User: The target is the Nuf2 DHR10-like domain-containing protein from Phytophthora fragariae.

Target sequence: MFCGDSILRQELGTLQTIQGDQARRLDSLATENAELQEKVKEANLERSLWEREAKKASPFLTSLRKALAKSEASLKLAQESQDRKIKSAFKHSNDHAKKVERLEEEVVTLTKALADRDHAYAELHAVATKHFEQLQESTRLLLGGDSQPLRHAKAVINSQRQVILR

Starting minibinder: MSEEEKKKEEKRNIQFEAVMNYTSSARKLIKVLKKFRDQGFISEEEFREAVRQIGAILGLMLGNIEDPILMRMIMEALR

In silico complex, binder last:
């Protein structure tokens, strides 16, 4: 078959061209696959690094939450203690103020009573003094000199003066 | 009227005024003592004792009067 040799030579050329194109496509896909594999490798490394940092942070966050809760509890207790101290101080201040007010009222009342008493004693002293002067003069005019009735009257006068002027 | 009678009458009038002046003074003192009793500065017992002593002195004055005209004048005035 003489036409068969020419046909075979043309088919071999076509197949060689196809093979060359497929080899270039395979080479391009292999390069792209290698690049993608490196990107995946880099992404996996980055993920591993982030996972490691997150694992370190979890116990640290737990420790901080514990310390914060303890600090908040301590602050609450300190605030309650301070509140009790403030309430106690206010109560003592108020009780003291009420006592001062009561004592001030008592002082006013006693001061008035003393002033009234002083005024009454001044009146008594004035009247008693005039009475004893009149008694001495009347006794002199009626009883005369030194006699038993006059000595008795003088003793009574002195006794009354001591009672009134005490 | 004789000179002796005038002197006797003058002495009588002086003594009458002495008793009246004592009585007037005593009333003033008793009034103040009543205020003291009412205010509680002295007791009822202390007040009554003071009044009794004032009256006792008046009794001594009257008990030593020998002039019956003077005694009559005083008793009429103290009625």

All structures and outcomes here come from computation, not measurement. In the first round, what does the binder mutation F36M do?

Reply: F36M is computed to be favorable and becomes the reference. In binder helix 1, Met36 rests against target Ala120, Tyr121 and Leu124, just as Phe36 does, while binder Leu33 now reaches target Leu124. A flexible hydrophobic chain may settle into this patch more easily than a rigid ring.

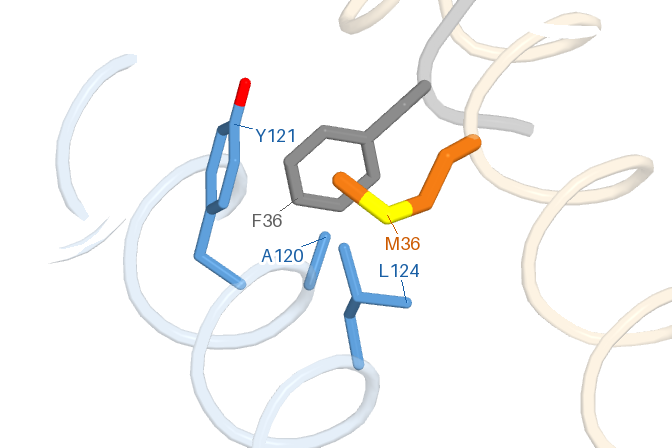
F36M beside target Ala120, Tyr121 and Leu124, with the old side chain gray, the new one orange and target residues blue. Each close-up shows one of several predicted models, with close polar atoms joined by dashes; the text goes by what most predictions agree on, which may be fewer bonds.

User: What about L70I?

Reply: L70I is predicted to be neutral, so the reference stands. Leu70, in binder helix 3, only grazes target Leu142, and isoleucine makes no lasting contact.

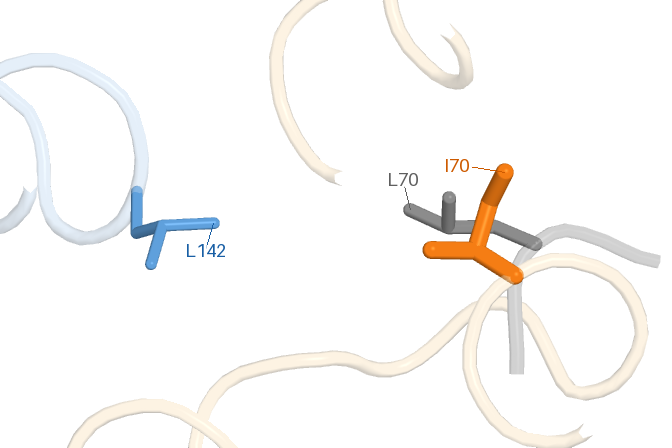
L70I with target Leu142.

User: How does L60R fare?

Reply: With L60R the design is more likely to bind, by the model, and it becomes the reference. In binder helix 2, Leu60 lies against target Pro149, whereas Arg60 just brushes target His152. The binder repositions, bringing its Tyr22 against target Ser138 and its Ser25 against target Leu135, while its Gln15 loses contacts. The benefit may come from this new seating more than from arginine's own contact.

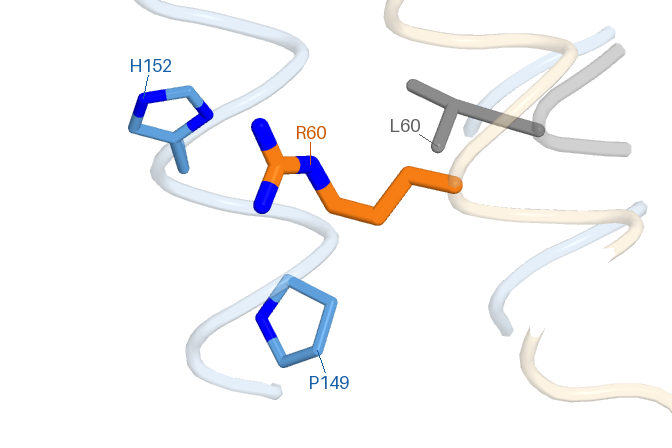
L60R near target Pro149 and His152.

User: And N21Q?

Reply: N21Q leaves predicted binding about level and is not kept. The longer amide in binder helix 1 turns a glancing contact with target Ser138 into a fuller one, without evident benefit.

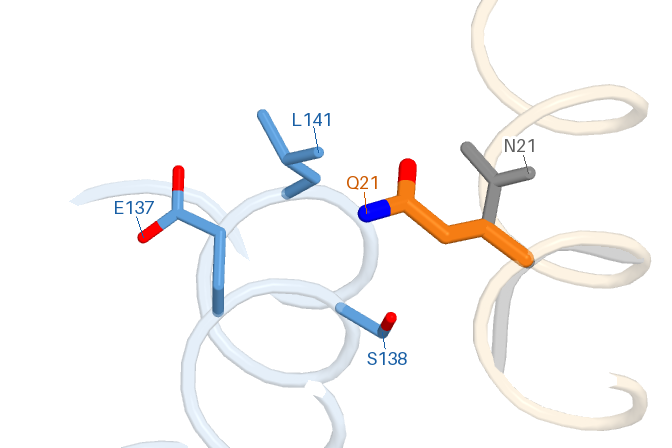
N21Q with target Glu137, Ser138 and Leu141.

User: What does I54L do?

Reply: I54L is computed to be neutral, and the reference stays. Either hydrophobic isomer in binder helix 2 meets target Leu135, suggesting that the branch point matters little.

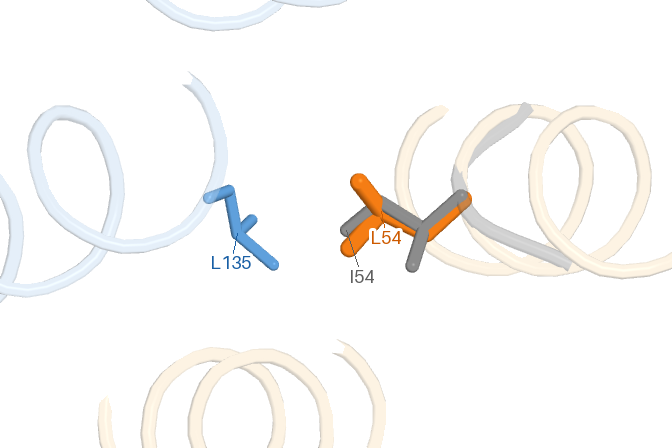
I54L beside target Leu135.

User: What happens with A18S?

Reply: A18S makes little difference to the prediction and is dropped. Both small side chains in binder helix 1 sit against target Leu142, and the added hydroxyl finds no hydrogen bond to the target.

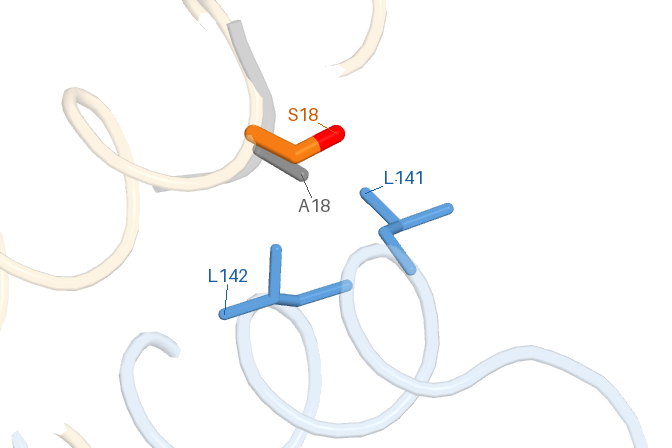
A18S with target Leu141 and Leu142.

User: How does the round with K31E+N64E go?

Reply: K31E+N64E is computed to be favorable, and both mutations enter the reference. Position 31 in binder helix 1 has no stable target contact before or after its charge reversal. In helix 2, Glu64 reaches target Leu143 and Pro149, which the shorter Asn64 does not. Binder Gln15 also gains a hydrogen bond to the backbone of target Leu142, and binder Tyr22 meets target Thr139. Since the mutations arrive together, neither can take the credit alone.

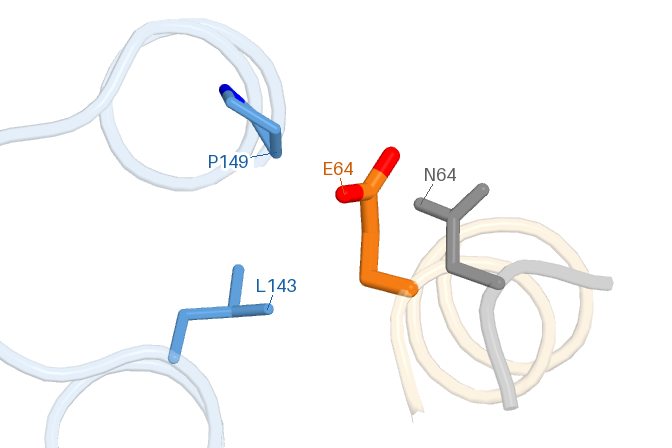
N64E beside target Leu143 and Pro149.

User: What about I42A+I57V?

Reply: I42A+I57V is about as likely to bind as the reference, by the model, and is not adopted. Alanine in the binder's loop gives up most of Ile42's contact with target Ile164. In binder helix 2, the smaller Val57 still covers target Ala153, Val156 and Ile157.

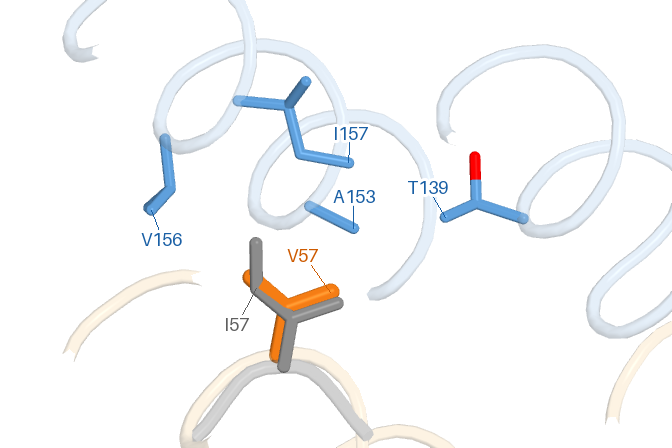
I57V with target Thr139, Ala153, Val156 and Ile157.

User: And Y22I+S25N?

Reply: Y22I+S25N is computed to be strongly unfavorable, so the reference holds. In binder helix 1, Ile22 still meets target Leu135, Ser138 and Thr139 and adds Leu142, but the bond from Tyr22's backbone to target Ser138 disappears. Binder Asn25 touches target Gln134 without Ser25's hydrogen bond. The binder shifts, and its Gln15, Ala18 and Val19 lose contacts at target Leu141 and Leu142. A large ring with a small polar neighbor may seat this helix better, though the two effects cannot be separated.

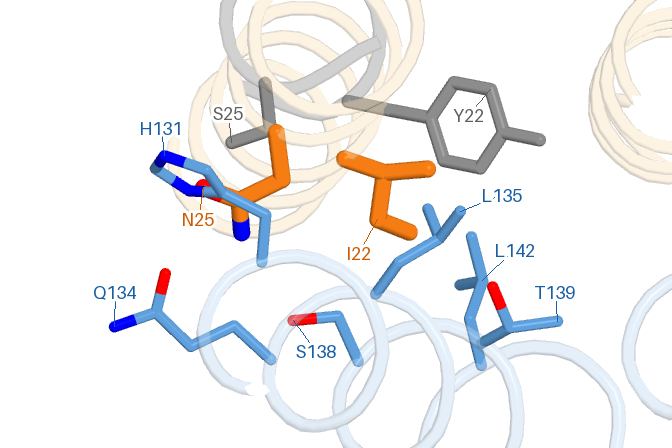
Y22I+S25N near target Gln134, Leu135, Ser138 and Thr139, with the old binder overlaid on the new pose.

User: What does E49G do?

Reply: E49G has a neutral predicted effect and is not retained. This position in binder helix 2 only skims target Gln160, with or without its acidic side chain.

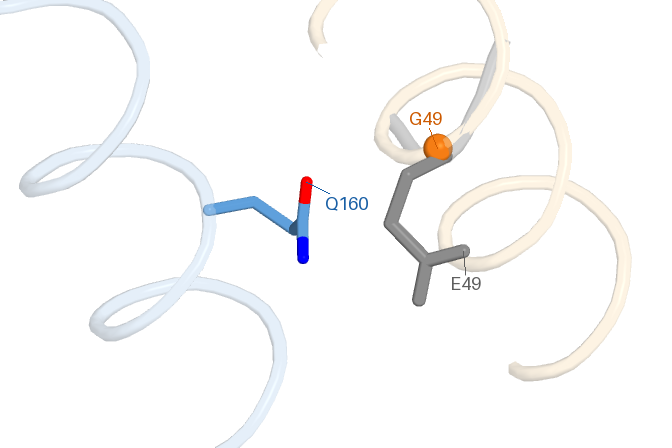
E49G near target Gln160.

User: How about E64D?

Reply: E64D is computed to be neutral, so the binder keeps Glu64. The shorter aspartate loses touch with target Leu143 and Pro149, and binder Gln15 loses its hydrogen bond. New bonds from binder Asn21 and Ser25 to target Ser138 may compensate. Glu64's contacts therefore look dispensable.

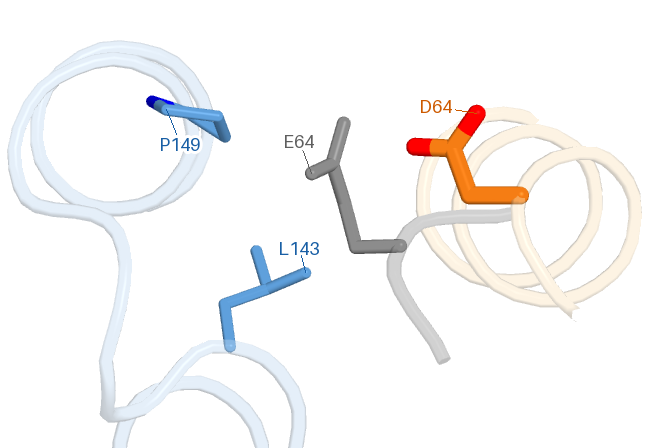
E64D with target Leu143 and Pro149.

User: What comes of I57M?

Reply: I57M leaves the prediction essentially unchanged and is set aside. Methionine keeps target Ala153 and Val156 and trades Ile157 for His152. As with valine, the patch seems to accept another hydrophobic shape.

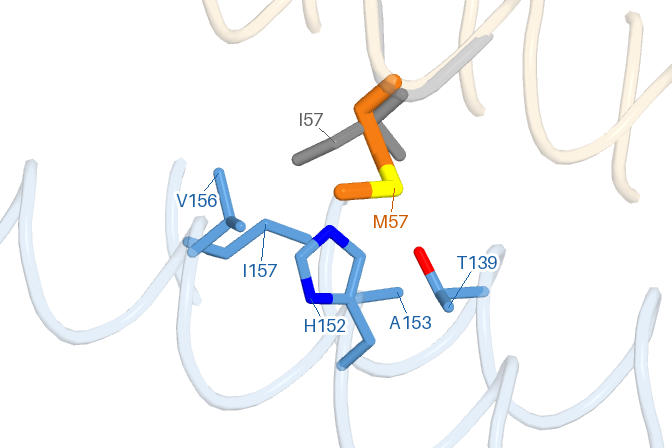
I57M among target His152, Ala153, Val156 and Ile157.

User: And G40N?

Reply: G40N is neutral in the model, leaving the reference in place. Both glycine and asparagine in the binder's loop make only marginal contact with target Arg117.

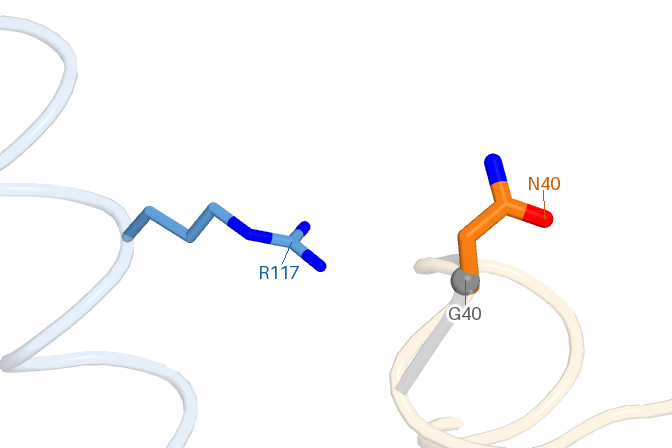
G40N near target Arg117.

User: What happens with I57K?

Reply: I57K makes the design less likely to bind, by the model, and is rejected. Lysine leaves the patch of target Ala153, Val156 and Ile157, instead meeting target Thr139 and Leu150 and hydrogen bonding to the backbone of target Gln148. The binder moves, and its Met36 and Ile42 lose target Ile164. The cost of burying a charge on a nonpolar surface plausibly drives the rearrangement.

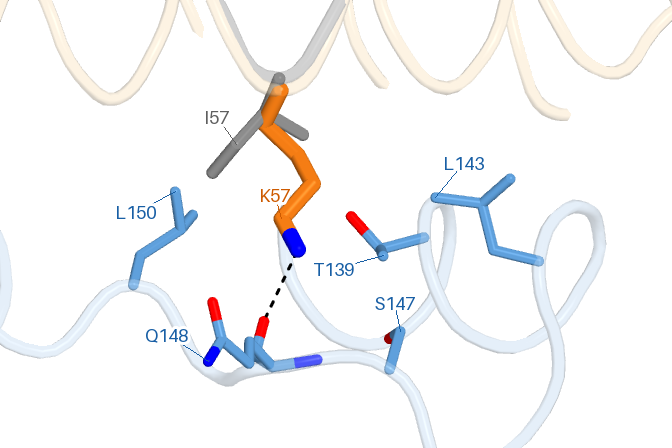
I57K with target Thr139, Gln148 and Leu150, with the old binder overlaid on the new pose.

User: How does I42V+E64Y fare?

Reply: I42V+E64Y is computed to be neutral and is not carried forward. Binder Val42 preserves the loop's contact with target Ile164, although binder Met36 loses its own. Tyrosine retains glutamate's contact with target Pro149 but not Leu143, again suggesting a permissive position.

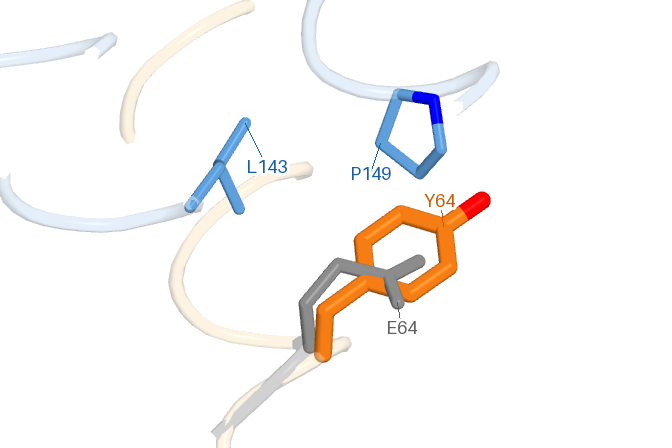
E64Y beside target Leu143 and Pro149.

User: What about L29Y?

Reply: With L29Y the design is far less likely to bind, by the model, so Leu29 stays in binder helix 1. Tyrosine keeps leucine's contacts with target Ala128, His131 and Phe132 and adds Leu135. However, hydrogen bonds from binder Gln15 to target Leu142 and from binder Tyr22 to target Ser138 vanish, though binder Gln53 gains one to target Gln160. The bulkier, hydroxyl-bearing ring may fit poorly and disturb contacts along the helix.

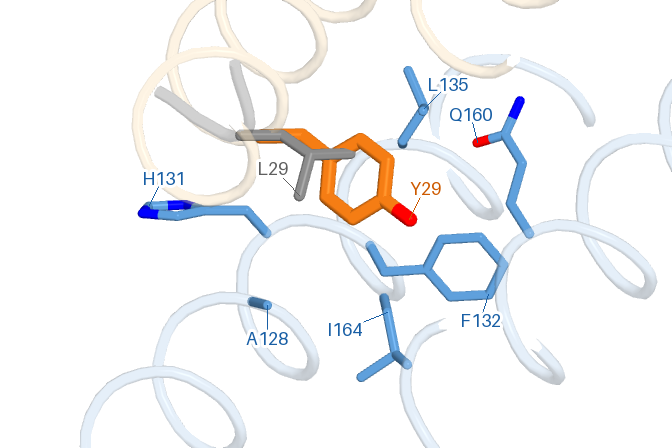
L29Y among target Ala128, His131, Phe132 and Leu135.

User: What does K28V do?

Reply: K28V brings no clear predicted change and is not kept. In binder helix 1, valine leans on target His131 as lysine does. Binder Ser25 gains a hydrogen bond to that histidine, with no apparent payoff.

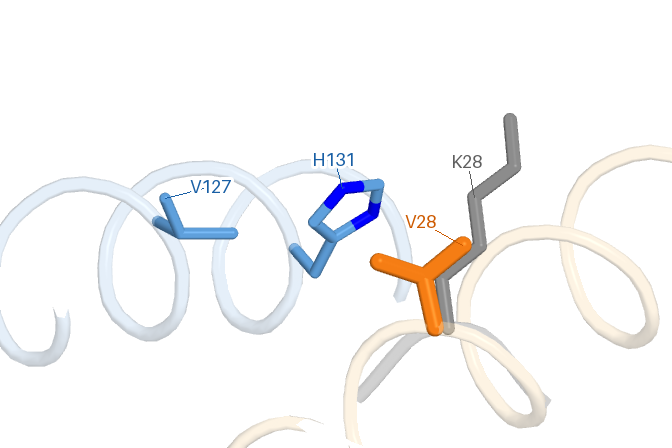
K28V with target Val127 and His131.

User: And K28T?

Reply: K28T is also computed to be neutral, and the reference stands. Threonine maintains the contact with target His131, which evidently needs neither lysine's length nor its charge.

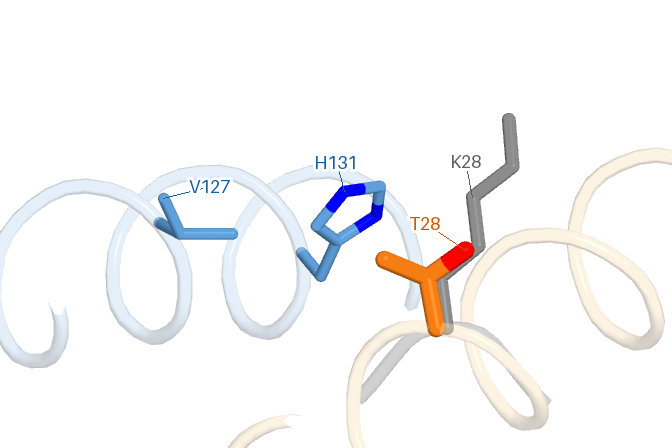
K28T with target Val127 and His131.

User: Which design comes out best, and what does this target want from a binder?

Reply: The best carries F36M+L60R+K31E+N64E. By the model, it is far more likely to bind than the starting design, and its interface is predicted with confidence.

Final sequence: MSEEEKKKEEKRNIQFEAVMNYTSSARKLIEVLKKMRDQGFISEEEFREAVRQIGAILGRMLGEIEDPILMRMIMEALR

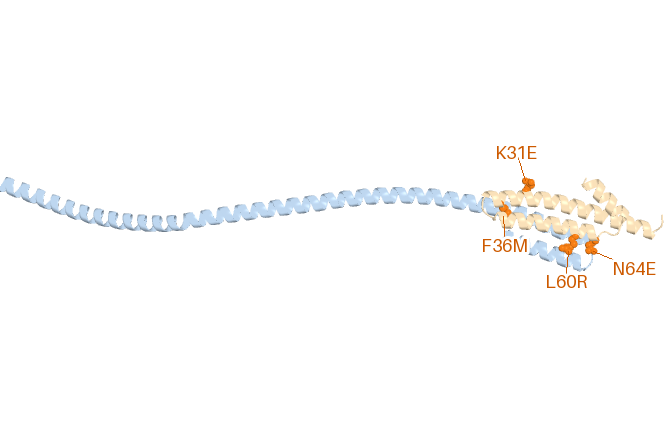
The final complex, with the target pale blue, the binder pale orange and side chains that differ from the start as orange spheres.

The predictions favor a largely hydrophobic face across binder helices 1 and 2. On helix 1, they prefer flexible Met36 against target Tyr121 and Leu124, and Leu29 against target Ala128, His131 and Phe132. They also favor keeping aromatic Tyr22 together with small, polar Ser25 on the binder, facing target Gln134, Leu135 and Ser138. Binder Gln15, Ala18 and Val19 gather around target Leu142.

On helix 2, binder position 57 suits a nonpolar side chain, whether isoleucine, valine or methionine, against target Ala153 and Val156. Arginine is preferred to leucine at binder position 60, and binder Glu31 and Glu64 are favored as a pair, although position 64 also accepts aspartate or tyrosine. Binder positions 18, 21, 28, 40, 42, 49, 54 and 70 tolerate the substitutions tried, without gain.

The binder changes that the predictions argue against are lysine at 57, tyrosine at 29, and isoleucine at 22 combined with asparagine at 25. Each creates new contacts, but at the expense of others along the interface.